User: The target is a DUF1249 domain-containing protein from Litorivivens.

Target sequence: MAGNFAWRKQQEIAVEHVAKSVYNVDLSAHLAECELNFVRLCRLLPRMEAGDERVFGIGEGLQVRIDVSERTPYTSLLKICQEHRALADLNNEMTVRVYHDAGVAEVASFAGCYRVLGKNEYPNRRMHQRDEKQQWNRFLGEWLQHCLAQGHSLGDPAALLTL

Starting 77-residue minibinder: SLRFTNIREAFFAGEREDVIELLREKSKAISLGELRSVLRMLEPMVRVTAPRSEQARYRQGFAEVEAEQAARIAAAQ

The two are predicted to dock like this:
Amino acid sequence: MAGNFAWRKQQEIAVEHVAKSVYNVDLSAHLAECELNFVRLCRLLPRMEAGDERVFGIGEGLQVRIDVSERTPYTSLLKICQEHRALADLNNEMTVRVYHDAGVAEVASFAGCYRVLGKNEYPNRRMHQRDEKQQWNRFLGEWLQHCLAQGHSLGDPAALLTL
Amino acid sequence: SLRFTNIREAFFAGEREDVIELLREKSKAISLGELRSVLRMLEPMVRVTAPRSEQARYRQGFAEVEAEQAARIAAAQ
């Protein structure tokens, strides 16, 4: 009796420690991505003051516009628009909230798939899945890295952005 | 035939076949470089939003559209 009870308690404690460890690693990785996205955005638009804007090309025929739609003493709200000259139906807008005091950035919305409940406006169900914000911040990170690696001045595709 | 005329609407409705066919049709009016830029934008969106069972099929469809456009351009030379 006592040995069997103690064995179950040891198993339950071990499972709890593993679950906490995995949970803490997930939170740490998510925070690190948000911290990296802050740094990446600072490289693309250093001051993030109201009215600040940066426009550049990616590859052939794509343009990115980053502008600051709101500024408070500790936060900025950025709009990031990706526009394709020949395929306008793939144009999209992402809003990103930047917390200057914490040094992090996170996706606030993605216009093409961030629609509230409505008859024919319900977004893809997968976009409401658990840890959705973590997935969008990973997407932002990959996209910003692409911008930093392949971004170029409009009018001169060989002139990569100086950062 | 196609249920959508807008790639973005088809994509977020989860209609992979419509997405690929719309890309195939619309790619005829753009350069290969422009097509590659579009496909590079779509890849991470697929990885974030599409079911895992569909992701490989999206990648295969994208590769097919790119190869078809490249062949079309080469044949026109």

Where does the binder sit?

Expert: It covers a target helix bearing Phe139 and His146, neighbouring strands, and the stretch from His84 to Leu90. All structures and binding changes here are computed predictions, not measurements. Replaced residues belong to the binder, and their contact partners to the target.

User: Binder Ser37 hydrogen-bonds to the backbone of target Glu60, and Arg40 to His146. Would S37K/R40G hurt how the binder sticks?

Expert: Yes, it's predicted to hurt badly. No reliable placement emerges, so new contacts are unknown. Losing both hydrogen bonds may contribute.

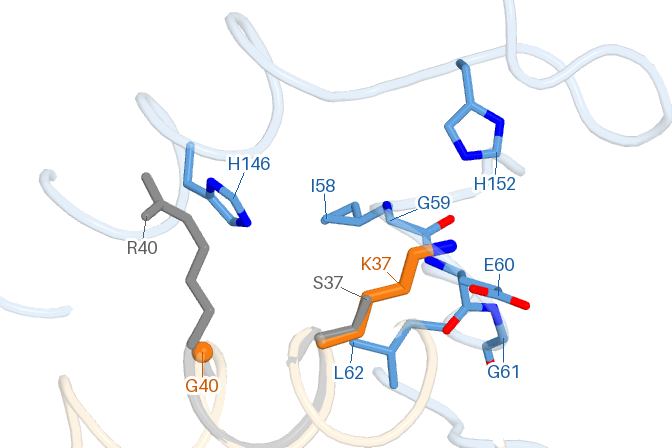
S37K/R40G overlaid on the earlier pose near target Glu60 and His146, with old side chains gray, new ones orange and target residues blue. These views use one predicted model apiece and draw its polar contacts as dashes; the text goes by what most predictions agree on, which may be fewer bonds.

User: Lys26 touches Leu87 and forms a salt bridge with Asp89, while Glu34 rests against Glu60. Is K26S/E34Y an upgrade over the running best?

Expert: No, it's a large predicted downgrade, with an uncertain binding position. Serine cannot keep the salt bridge, and tyrosine may fit poorly.

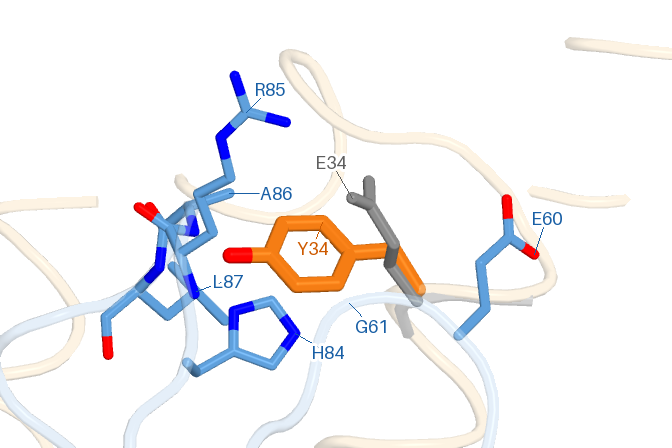
E34Y overlaid on the earlier pose near target Glu60, His84 and Arg85.

User: Asn6 touches Asp89, and Arg8 hydrogen-bonds to Asn91's backbone. Does N6H/R8K make a weaker binder?

Expert: Yes, it's predicted to be weaker. The modelled arrangement is too uncertain to show why.

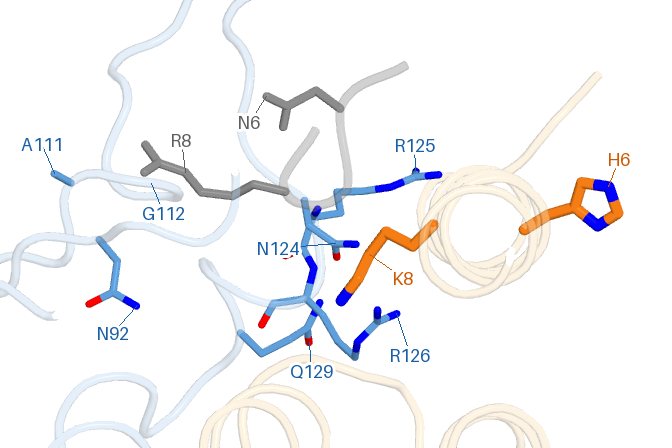
N6H/R8K overlaid on the earlier pose near target Asn92 and Gly112.

User: Arg47 forms a salt bridge with Glu142, and Thr49 touches Trp136. Does R47E/T49D sacrifice binding strength?

Expert: Yes, predicted strength drops. There is no dependable placement, but the added acids may be repelled by target Glu142.

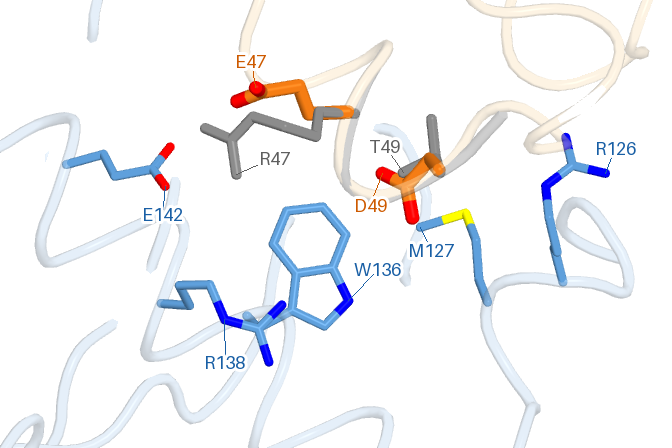
R47E/T49D overlaid on the earlier pose near target Trp136 and Glu142.

User: Lys26 meets Leu87 and Asp89, while Val38, in the third helix, lies against His84, Leu87 and Leu90. Would K26R/V38G hurt the binder's grip?

Expert: No, predicted grip improves greatly, making this the running best. Arg26 keeps lysine's contacts, Gly38's backbone hydrogen-bonds to His84, and binder Met41 gains Leu62 and His84. Removing valine may let the helix settle closer, though neither replacement is tested alone.

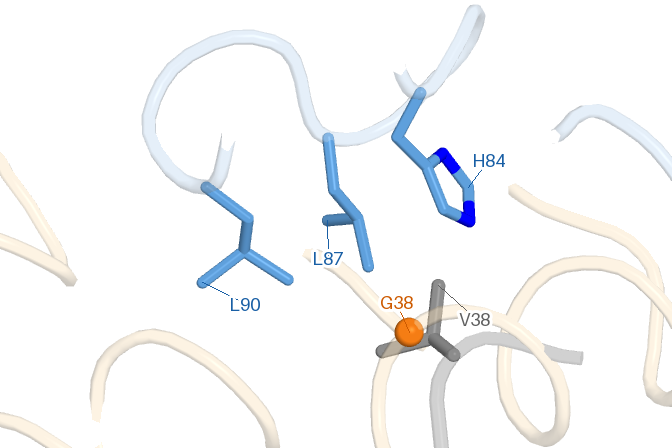
V38G beside target His84, Leu87 and Leu90.

User: Ile7 packs against Asp89 and Leu90 and bonds to Asp89 through its backbone, while Gly33 grazes Glu60. Determine whether binding rises after I7Q/G33R.

Expert: No, computed binding falls sharply. Arg33 gains a salt bridge with Glu60, but the binder shifts and Gln7 has no lasting partner. Target Leu90 probably favors a hydrophobic neighbour.

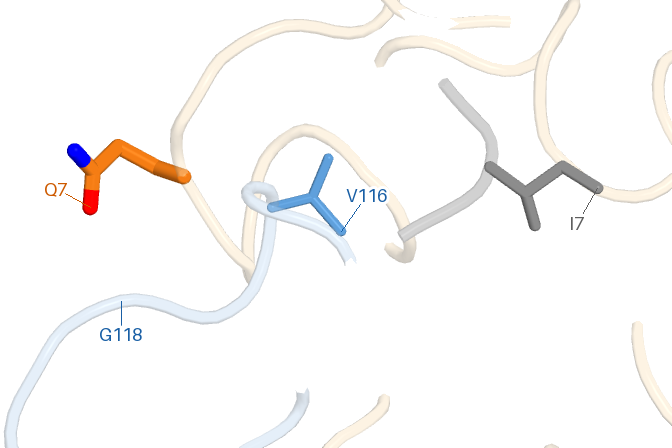
I7Q near target Val116 and Gly118, with the old binder overlaid on the new pose.

User: In the third helix, Arg40 touches His146 and Pro44 touches Phe139. Would R40E/P44I hurt how the binder sticks?

Expert: No, it's predicted to help, and becomes the running best. Glu40 still touches His146, while Ile44 spans Phe139, Glu142, Trp143 and His146. Isoleucine plausibly covers this aromatic patch better and suits a helix more than proline, though Glu40 may contribute too.

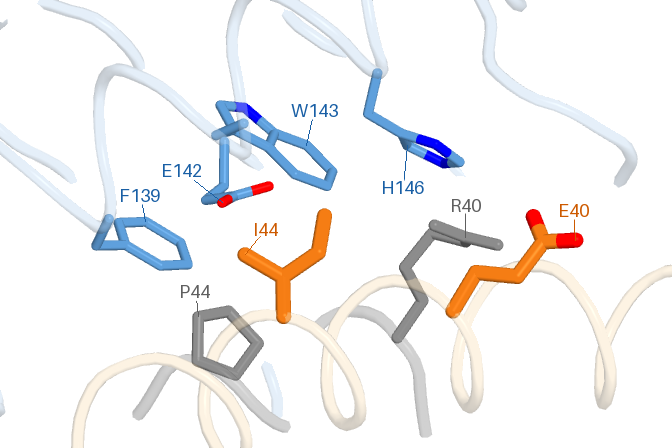
R40E/P44I beside target Phe139, Glu142, Trp143 and His146.

User: Arg8 bonds to Asn91's backbone, and Arg26 meets Leu87 and Asp89. Is R8T/R26K an upgrade over the running best?

Expert: Yes, it's a predicted upgrade, and both replacements carry forward. Thr8 hydrogen-bonds to Asp89's backbone and touches Tyr114, which binder Asn6 and Glu9 now also reach. Lys26 retains the salt bridge. The shorter threonine may help seat the first helix.

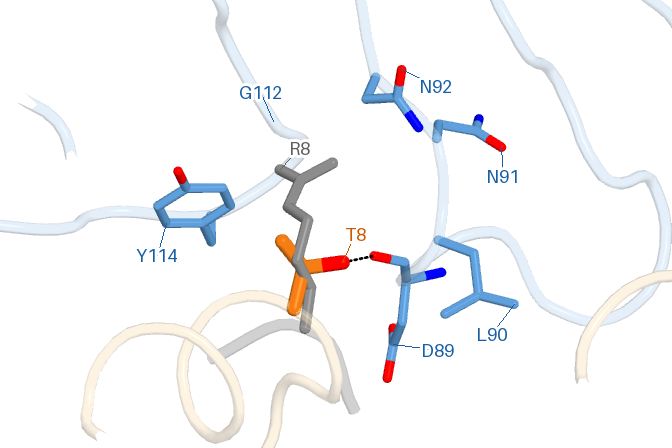
R8T beside target Asp89, Asn91 and Tyr114.

User: Phe12 nestles among Phe110, Tyr114 and Trp136. Glu34 contacts Glu60, His84 and Ala86 and forms a salt bridge with Arg85. Does F12I/E34Y make a weaker binder?

Expert: Yes, far weaker in the prediction. The binder moves, and neither new residue holds a contact. Lost aromatic packing and lost charge pairing could both matter.

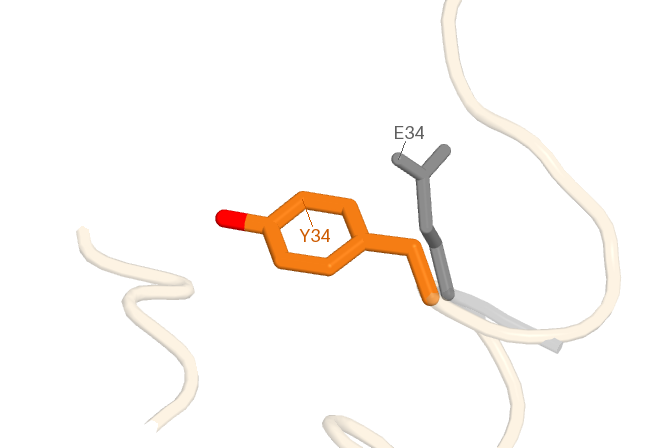
E34Y with the old binder overlaid on the new pose and no target residue near enough to draw.

User: Phe12 occupies that aromatic cluster, and Glu40 touches His146. Does F12M/E40W sacrifice binding strength?

Expert: Yes, a large loss is predicted. Trp40 reaches Leu62, Trp143 and His146, but Met12 lies against Arg115 and Val116. Leaving the cluster may cost more than tryptophan adds.

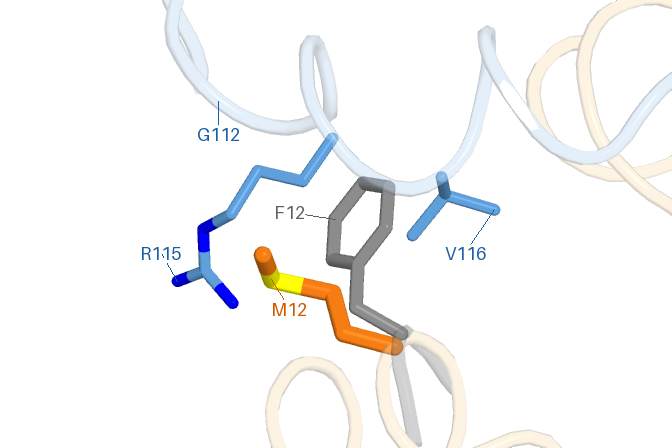
F12M near target Arg115 and Val116, with the old binder overlaid on the new pose.

User: Loop residue Ile30 touches Ala86 and Leu87, and Ser37 hydrogen-bonds to Glu60 and His84. Would I30F/S37Y hurt the binder's grip?

Expert: Yes, modelled grip weakens greatly. Phe30 keeps the same partners, while Tyr37 leans on Gly59 and Glu60 without serine's hydrogen bonds. The ring is probably too bulky there.

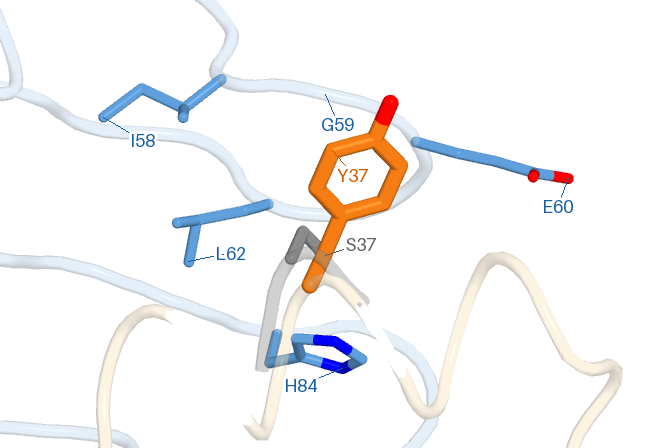
S37Y beside target Gly59, Glu60 and His84.

User: Ser37 has those bonds, and Gly38 only brushes His84, Leu87 and Leu90. Determine whether binding rises after S37R/G38Y.

Expert: No, it's predicted to fall steeply. Arg37 meets Gly59 and Glu60, and Tyr38 meets His84 and Leu90, but the binder shifts and its Ile7 loses Asp89. Added bulk may pry the surfaces apart.

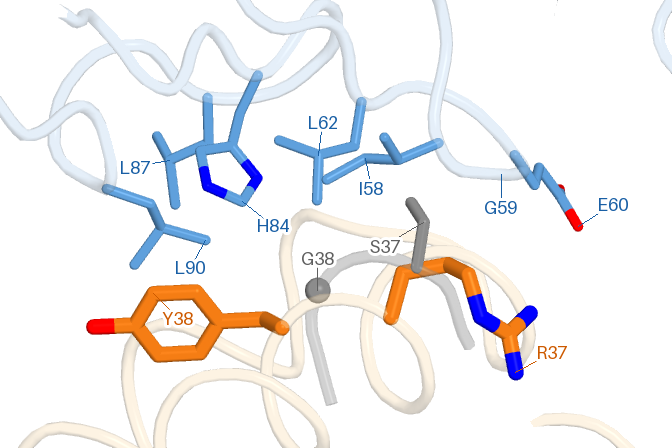
S37R/G38Y beside target Glu60, His84 and Leu90.

User: Asn6 touches Asp89 and Tyr114 and bonds to Cys113's backbone, while Glu34 pairs with Arg85. Would N6I/E34Q hurt how the binder sticks?

Expert: Yes, it's expected to hurt severely. Ile6 only skims Asp89. Gln34 keeps Glu60, His84 and Ala86 but loses the salt bridge, suggesting that the charge matters.

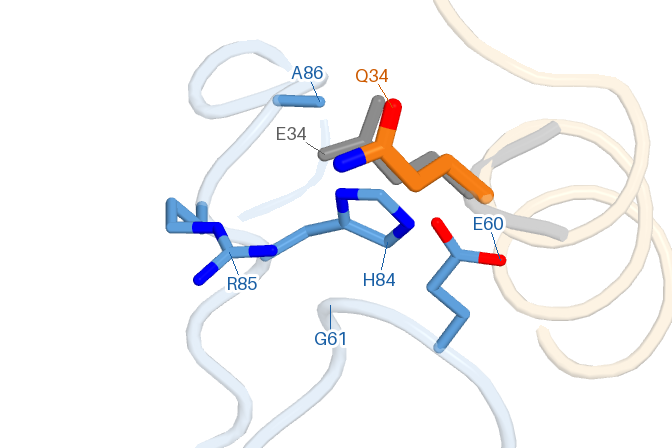
E34Q beside target Glu60, His84, Arg85 and Ala86.

User: Gly38 sits lightly by His84, and Met41 packs against Gln82, Leu90 and Trp143. Is G38S/M41I an upgrade over the running best?

Expert: No, it's a predicted downgrade. Ser38 hydrogen-bonds to His84, while Ile41 touches Leu62 and Gln82 but misses Leu90 and Trp143. Methionine's flexible reach may fit better.

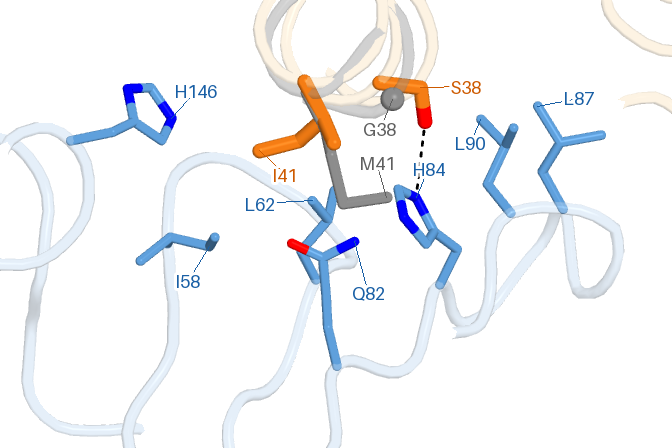
G38S/M41I beside target Leu62, Gln82, His84 and Leu90.

User: Met45 rests on Phe139, and Arg47 pairs with Glu142. Does M45V/R47E make a weaker binder?

Expert: Yes, predicted binding is much weaker. The binder repositions and both residues disengage, possibly because valine is too short and glutamate repels target Glu142.

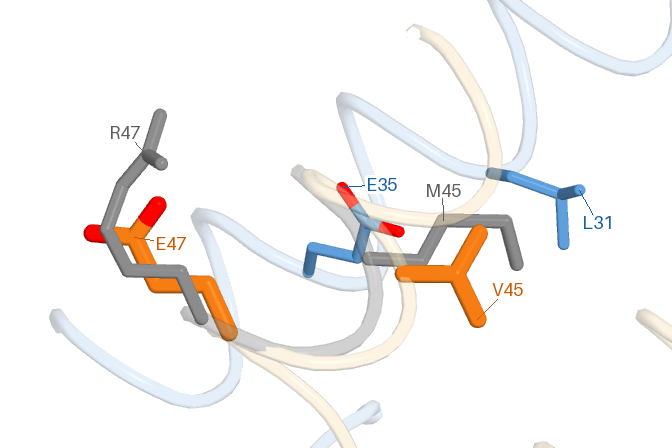
M45V/R47E near target Leu31 and Glu35, with the old binder overlaid on the new pose.

User: Phe4 has no stable partner, and Thr49 touches Gln135. Does F4P/T49Y sacrifice binding strength?

Expert: No, predicted strength is about preserved, and the running best stays. Pro4 remains unengaged, while Tyr49 touches Gln135 and Phe139. Losses elsewhere, including binder Ile7's contact with Leu90, may offset that gain.

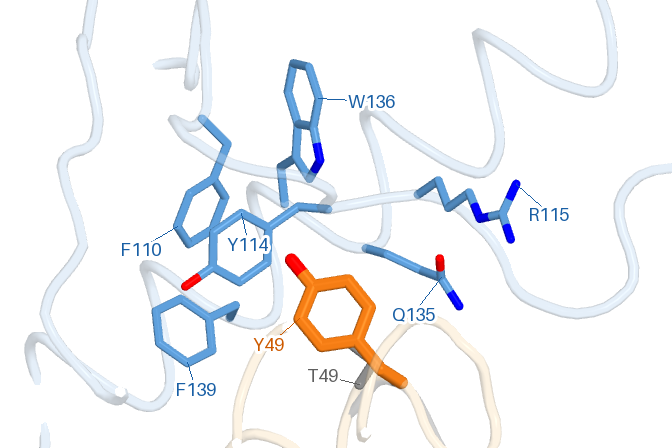
T49Y beside target Gln135, Trp136 and Phe139.

User: Asn6 contacts Asp89, Cys113 and Tyr114, and Met45 touches Phe139. Would N6S/M45L hurt the binder's grip?

Expert: No, binding is expected to hold roughly steady, so the running best is unchanged. Ser6 scarcely reaches Asp89, while Leu45 meets Tyr114 and Phe139. Leucine appears to be a workable hydrophobic substitute.

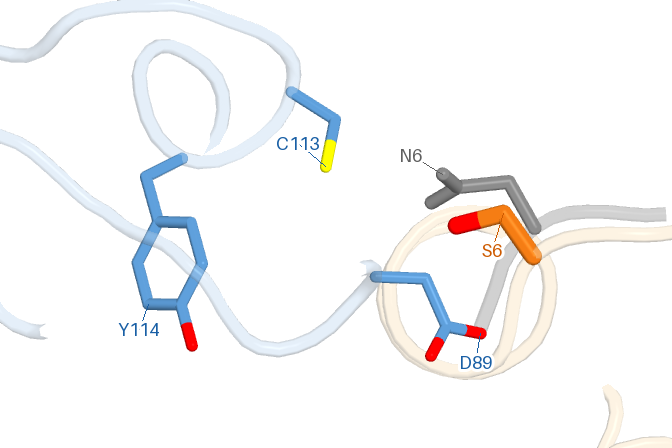
N6S beside target Asp89, Cys113 and Tyr114.

User: Which variant is best overall?

Expert: The one carrying R8T/V38G/R40E/P44I, with position 26 back to lysine. It is predicted to bind far better than the start, with a confidently modelled interface.

Final sequence: SLRFTNITEAFFAGEREDVIELLREKSKAISLGELRSGLEMLEIMVRVTAPRSEQARYRQGFAEVEAEQAARIAAAQ

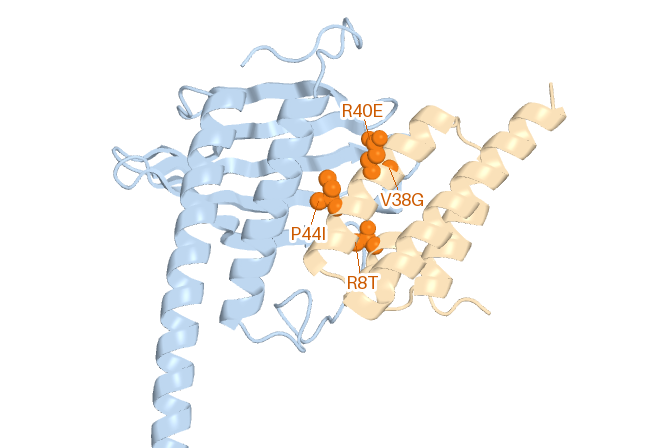
The final complex, with the target pale blue, the binder pale orange and side chains differing from the start as orange spheres.

User: What does this target want from a binder?

Expert: Replacements come in pairs, so individual roles are inferred. The predictions favor hydrophobic packing from binder Ile7 and Met41 at target Leu90, aromatic Phe12 among target Phe110, Tyr114 and Trp136, and Ile44 plus methionine or leucine at 45 against target Phe139.

They also favor small binder residues where the chains come close: Ser37 and Gly38 by target His84, and Thr8 by target Asp89. Binder Lys26, Glu34 and Arg47 supply charges complementary to target Asp89, Arg85 and Glu142, respectively.

Binder positions 4 and 49 look more tolerant, though not necessarily of an acid at 49. The predictions discourage bulk at 37 or 38, a polar residue at 7, losing the ring at 12, and removing the charge at 34 or reversing it at 47.